# Designing a minibinder for a TusA-related sulfurtransferase

How can a small protein cover an exposed helix that mixes hydrophobic side chains with charged ones? Hydrophobic groups favor burial, while charges and backbone polar groups need partners if they lose their water. That is the problem posed by this site on a bacterial TusA-related sulfurtransferase.

Target sequence: MSEVLEFDEQVDITDKVCPLTFVTAKVAIEELDDGQVLAIRMNDGEPVQNVPRSFKEDGHKILKLNDNEDGTYTLFVRKVEE

Starting binder, 89 residues: SKERVIERFLRLLRAGSPKFMRRFERRFRRIVEEGGLSEGDLERILEAALETDDEDEAVEVAEEVVDDERYRIEIIVALMIILKARKRQ

Backbone model:
């Protein structure tokens, strides 16, 4: 089982509130090519459960949700094109 | 007509991301139909795509025009793609 430490693009949504949390991350992944990885830094709480679920519902692959140990998490998502 | 407004919006979107536009076109038309969007609603969305530089304003327009929460997020994503393309100019 591998750690996903590499990413092609990153975005930080810790300064956003709903729906801009979802929108900002979704815009970022739409600009990637199939198979590329987006790293999304987010606050603990609702985003940690809701953002990964939303990307999974869109058909992208959740690679890892990393606890940064500072009150934030980093989600690694691989873009899957429809 | 609705079709004319739809095509103008899609042209802006294609300029920003041809790849996203190709996937989104049928989705957008479904959102318009199933969401019950009027020509006036579509004109408000197009106006936002052409004129707004403010993310919060784009969100506000979508929230006023689109009732369905999932459709609303999809419209906001499309607007942001257009806005980012305009800013890269």

All structures and effects on binding described here come from computer prediction, not from laboratory experiments.

The target's helix presents P19, L20, F22, V23, K26, V27, E30 and E31, with K16, D33, K79 and E81 nearby. The binder faces it with helices 2, 4 and 5. Each candidate is made from the best design so far and compared with it. All substitutions are in the binder.

## The acidic end of the target helix

Q: Binder K19, in helix 2, forms salt bridges with target D33 and E81 and lies near the like charge of target K79. What does K19R do?

A: The substitution is predicted to be neutral and is not kept. Arginine retains the bridge to D33 and hydrogen bonds to the backbone of target E31 and L32, but loses E81 and remains near K79. The gains and losses may simply cancel.

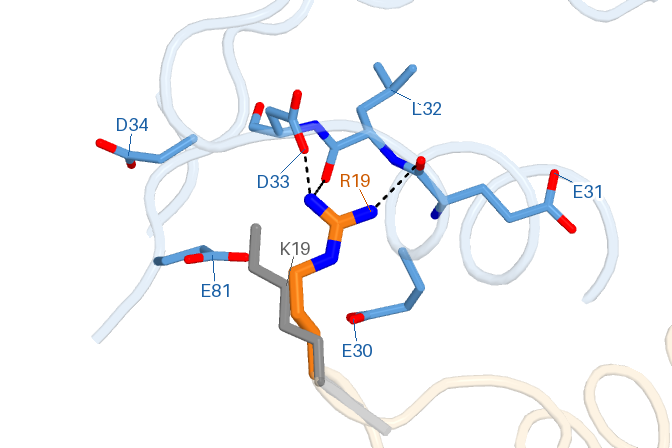
K19R near target E31, L32, D33 and E81, with the old side chain in gray, the new one in orange and target residues in blue. Here and below, any dashes link polar atoms that lie close in one sampled model; a bond that most other predictions lack is treated as absent in the text.

Q: Binder S17 sits in a loop and has no steady contact with the target. How does S17N fare?

A: The predicted effect is positive, and this candidate becomes the best design so far. Asparagine hydrogen bonds to the backbone of target E30, although binder K84 loses its packing against target V27. The longer amide probably reaches a partner that serine cannot, helping to fix the loop in place.

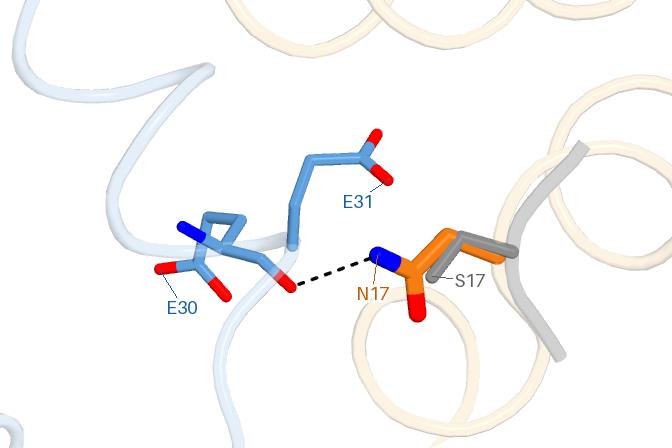
S17N beside target E30 and E31.

Q: Binder F20, in helix 2, rests against target E30. What follows from F20I?

A: Isoleucine is predicted to be tolerated, without a gain, so F20 stays. I20 still meets E30, suggesting that the contact needs no aromatic ring. Elsewhere, binder K19 gains a hydrogen bond to the target's E31 backbone, and binder M21 reaches target H60 and K79. Against that, the salt bridges from binder K19 to target E81 and binder R23 to target E30 disappear.

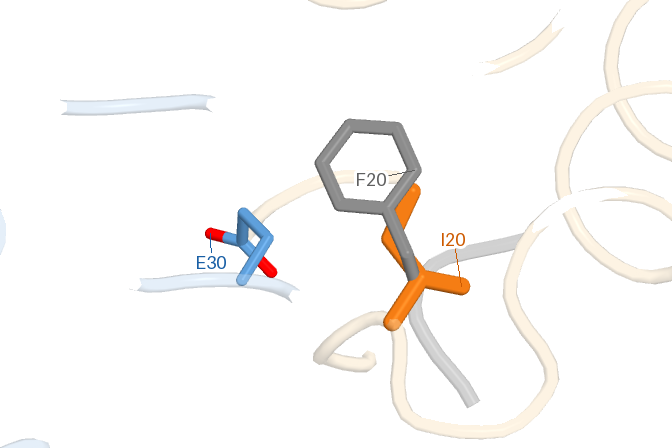
F20I next to target E30.

## The edges of the interface

Q: Binder R72, in helix 5, makes no lasting contact with the target. What happens with R72A?

A: The predicted effect is negligible, and R72 remains. Alanine makes no contact either, so this side chain seems to contribute little to the interface.

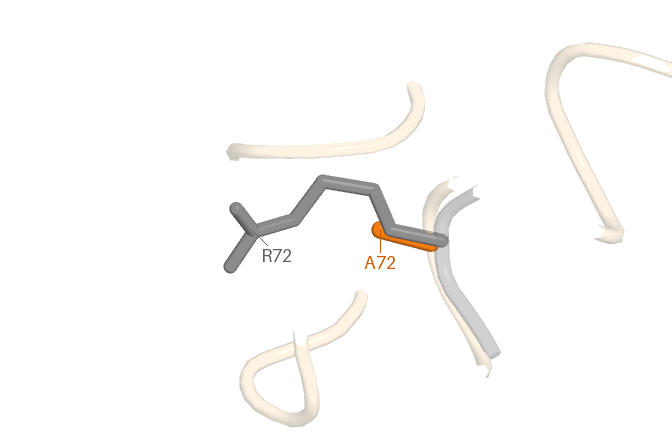
R72A, with no target residue close enough to be drawn.

Q: Binder E55, in helix 4, pairs with target K16 in a salt bridge and lies against target L20. What is the result of E55F?

A: This substitution is predicted to be deleterious and is dropped. Phenylalanine gives up the bridge and contacts target P19, L20 and V23, while binder V59 loses its hold on P19 and L20. The ring may be displacing a neighbor that already covers this patch well.

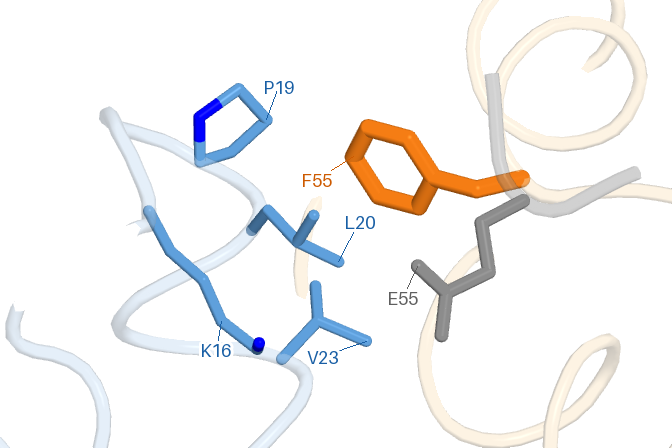
E55F among target K16, P19, L20 and V23.

Q: Binder N17 hydrogen bonds to the backbone of target E30. What does N17Y bring?

A: The predicted effect is negative, so N17 stays. Tyrosine leans on target E31 and forfeits the hydrogen bond, probably because its long, rigid side chain cannot place a donor where the amide does. Other contacts shift too. Binder K19 trades its bridge to target E81 for a hydrogen bond to the E31 backbone, binder R26 pairs with target E82, and binder E74 approaches the like charge of target D58.

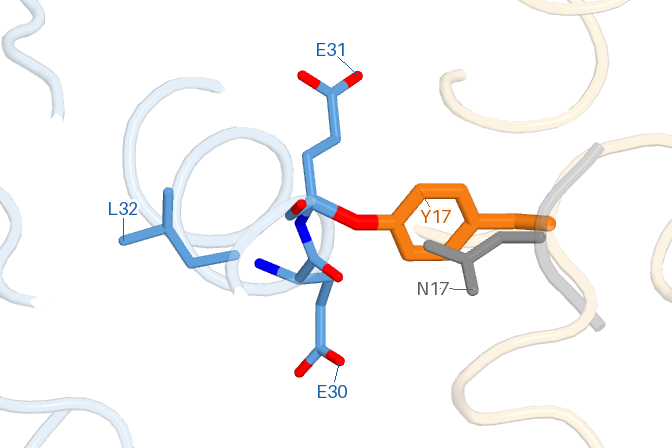
N17Y near target E30, E31 and L32.

Q: Binder D56, in helix 4, only grazes target L20. How does D56E compare?

A: The longer acid is predicted to be neutral and is not adopted. It has no steady target contact, and the original brush with L20 apparently counts for little.

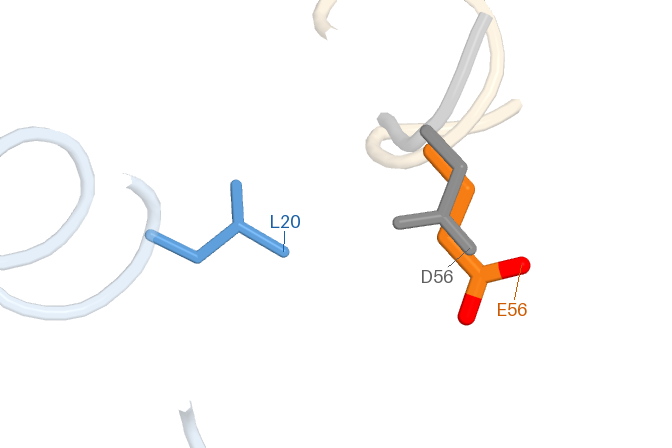
D56E near target L20.

Q: Binder E55 still contacts target K16 and L20. What about E55A?

A: Alanine is predicted to be tolerated, with no improvement, and E55 is retained. A55 keeps the contact with L20 but cannot form the salt bridge. That bridge therefore looks dispensable, as exposed ion pairs often are, and bulk becomes the likelier explanation for the result with E55F.

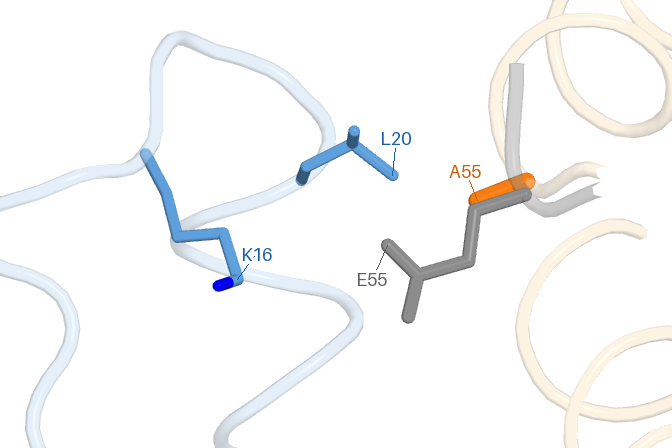
E55A beside target K16 and L20.

## The middle of the target helix and its flanks

Q: Binder M80, in helix 5, covers target V23 and V27. What does M80V do?

A: Valine is predicted to be beneficial, and the best design so far now carries S17N and M80V. V80 touches the same target valines, so the contacts alone do not explain the gain. A short, branched side chain may let the helices settle together, with less flexibility to give up than methionine.

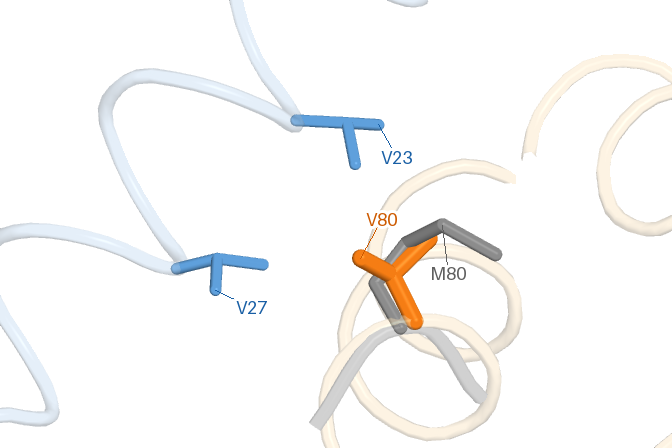
M80V facing target V23 and V27.

Q: The neighboring binder residue, I81, lies against target V27. What comes of I81W?

A: Tryptophan is predicted to be severely damaging and is discarded. It contacts both V27 and target E31, but binder N17 loses its hydrogen bond to the target's E30 backbone. The large indole probably crowds the space beside the loop and disturbs its fit.

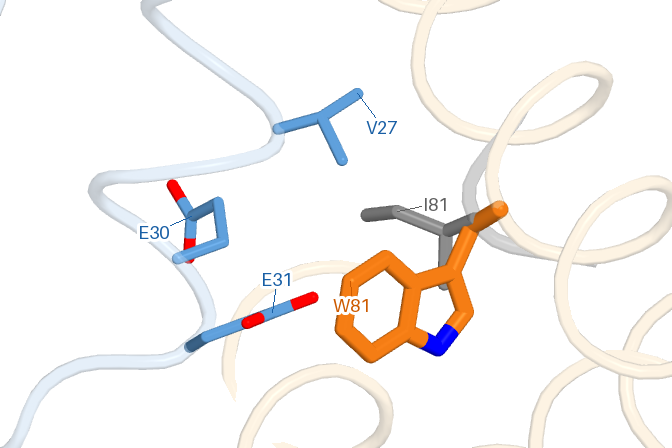
I81W near target V27, E30 and E31.

Q: Binder K19 bridges target D33 and E81. With N17 and V80 in place, how does K19R fare?

A: The predicted effect is again neutral, and lysine stays. This time arginine keeps both salt bridges and hydrogen bonds to the backbone of target L32, but it also comes near target K79. Repulsion there may offset the added bond.

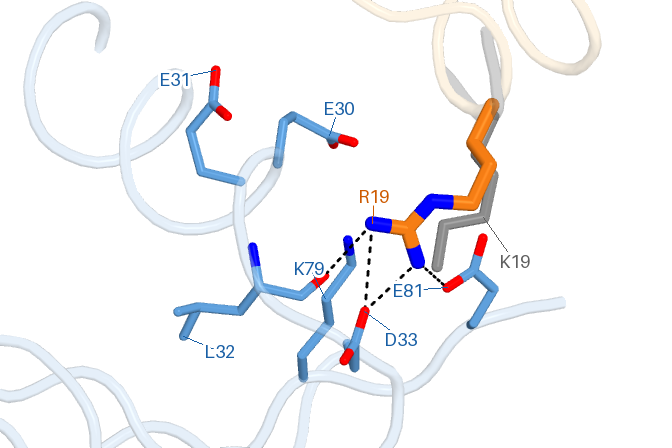
K19R among target L32, D33, K79 and E81.

Q: Binder E63, in helix 4, has no steady partner on the target. What is the effect of E63Q?

A: Removing the charge is predicted to make no appreciable difference, and the substitution is left behind. Glutamine also finds no partner, which is consistent with a position outside the interface.

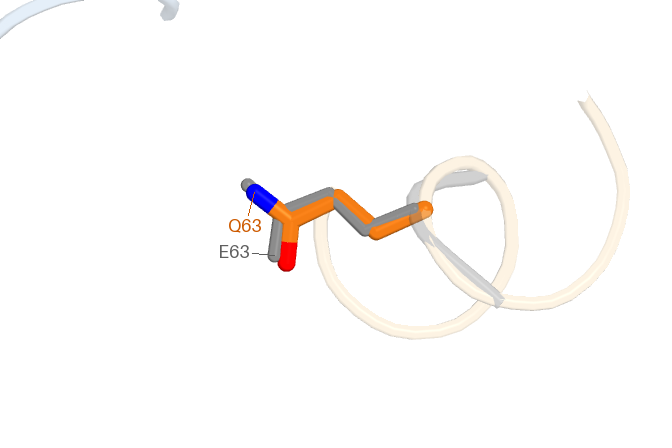
E63Q, with no target residue near enough to be shown.

## The hydrophobic face and its charged border

Q: Binder R23, in helix 2, forms a salt bridge with target E30 and sits near target K79. In helix 5, binder V77 contacts target V23, K26 and V27, and binder V80 contacts V23 and V27. What happens when R23Y, V77A and V80I are combined?

A: The predicted effect is strongly negative, and none is kept. Y23 hydrogen bonds to target K26 and rests on E30, without a salt bridge. A77 only skims its former partners, and I80 makes just glancing contact with target L20 and V23.

Binder N17 moves its hydrogen bond from the target's E30 backbone to E31, and binder R88 loses its bridge to E31. New contacts from binder K19 to target E31 and binder R27 to target E82 do not compensate. Looser central packing is a plausible cause, but no single substitution can be blamed.

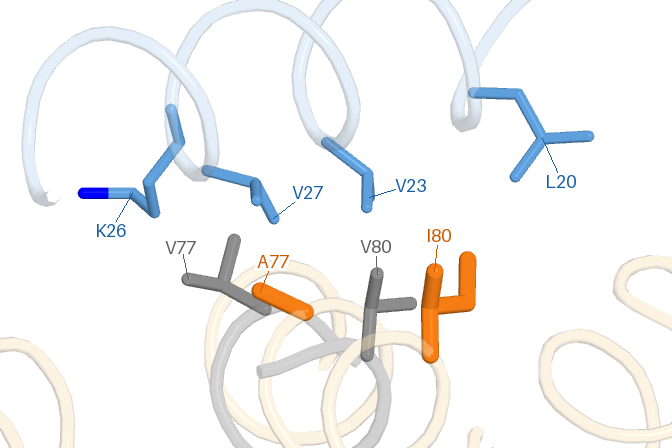
V77A and V80I opposite target L20, V23, K26 and V27.

Q: Binder K19 bridges target D33 and E81, binder A62 in helix 4 has no steady target contact, and binder I76 in helix 5 touches target V23. What do K19R, A62V and I76L do together?

A: The combination is predicted to be advantageous, and all three enter the best design so far. R19 keeps both bridges, packs against E81 and hydrogen bonds to the target's L32 backbone, though it lies near target K79. V62 has no steady target contact, and L76 still meets V23.

Since K19R alone is predicted to be neutral, the gain may involve better packing within the binder or against V23. The individual contributions cannot be separated.

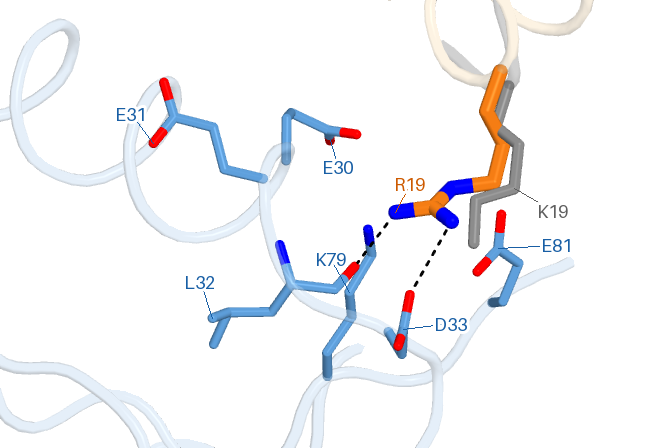
K19R near target L32, D33, K79 and E81.

Q: Binder V77 sits against target V23, K26 and V27. What does V77R do?

A: A large negative effect is predicted, so V77 stays. Arginine lies along target K26 and E30 and forms a salt bridge with E30, but it leaves both target valines. Binder N17 also loses its backbone hydrogen bond. The new ion pair seems a poor exchange for close hydrophobic packing.

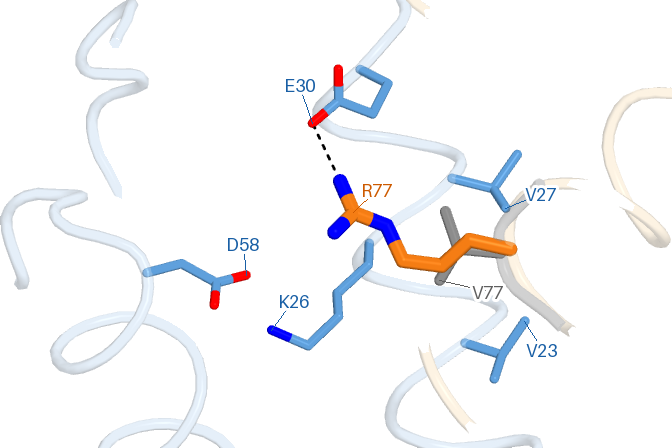
V77R among target V23, K26, V27 and E30.

Q: Binder R88, near the end of helix 5, forms a salt bridge with target E31. How does R88K fare?

A: Lysine is predicted to be tolerated but offers no gain, and R88 is retained. K88 has no steady target contact. The lost bridge may matter little because it is peripheral and binder K84 also pairs with E31.

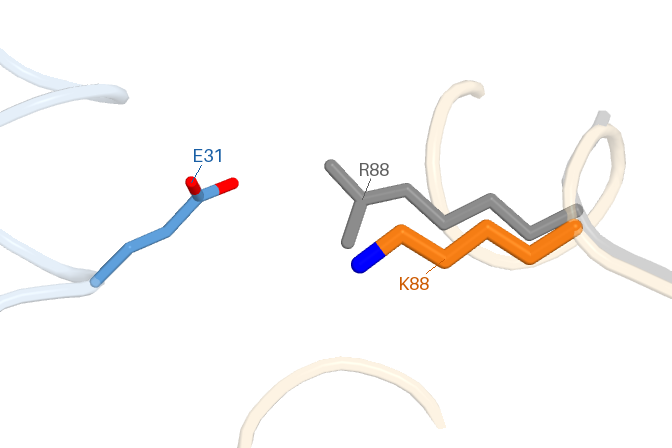
R88K near target E31.

## What this target wants from a binder

The best design overall carries S17N, K19R, A62V, I76L and M80V. It is predicted to be far better than the starting binder, and its interface is modelled with confidence.

Final sequence: SKERVIERFLRLLRAGNPRFMRRFERRFRRIVEEGGLSEGDLERILEAALETDDEDEAVEVVEEVVDDERYRIEILVALVIILKARKRQ

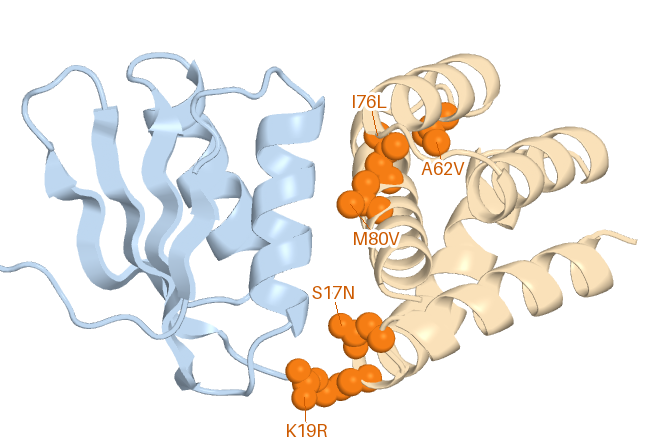
The whole final complex, with the target in pale blue, the binder in pale orange and side chains that differ from the start as orange spheres.

The predictions favor modestly sized aliphatic side chains at the center. Binder L76, V77, V80 and I81 cover target V23 and V27, while binder I73 meets target F22 and K26, and binder V59 covers target P19 and L20. Valine is preferred to methionine at binder position 80.

At the acidic end, they favor asparagine at binder position 17, hydrogen bonded to the backbone of target E30. That bond is lost in every strongly deleterious candidate, though always alongside other changes. Binder position 19 takes lysine or arginine opposite target D33 and E81, and position 20 takes phenylalanine or isoleucine against E30. Binder R23 and K84 supply positive charge to target E30 and E31, while the outer salt bridges from binder E55 and R88 each appear optional.

The predictions disfavor the bulky aromatics tried at binder positions 17, 55 and 81, arginine at position 77, and combinations that loosen contact with the target's valines. On this surface, an added contact appears to be worth little if it unseats an existing fit.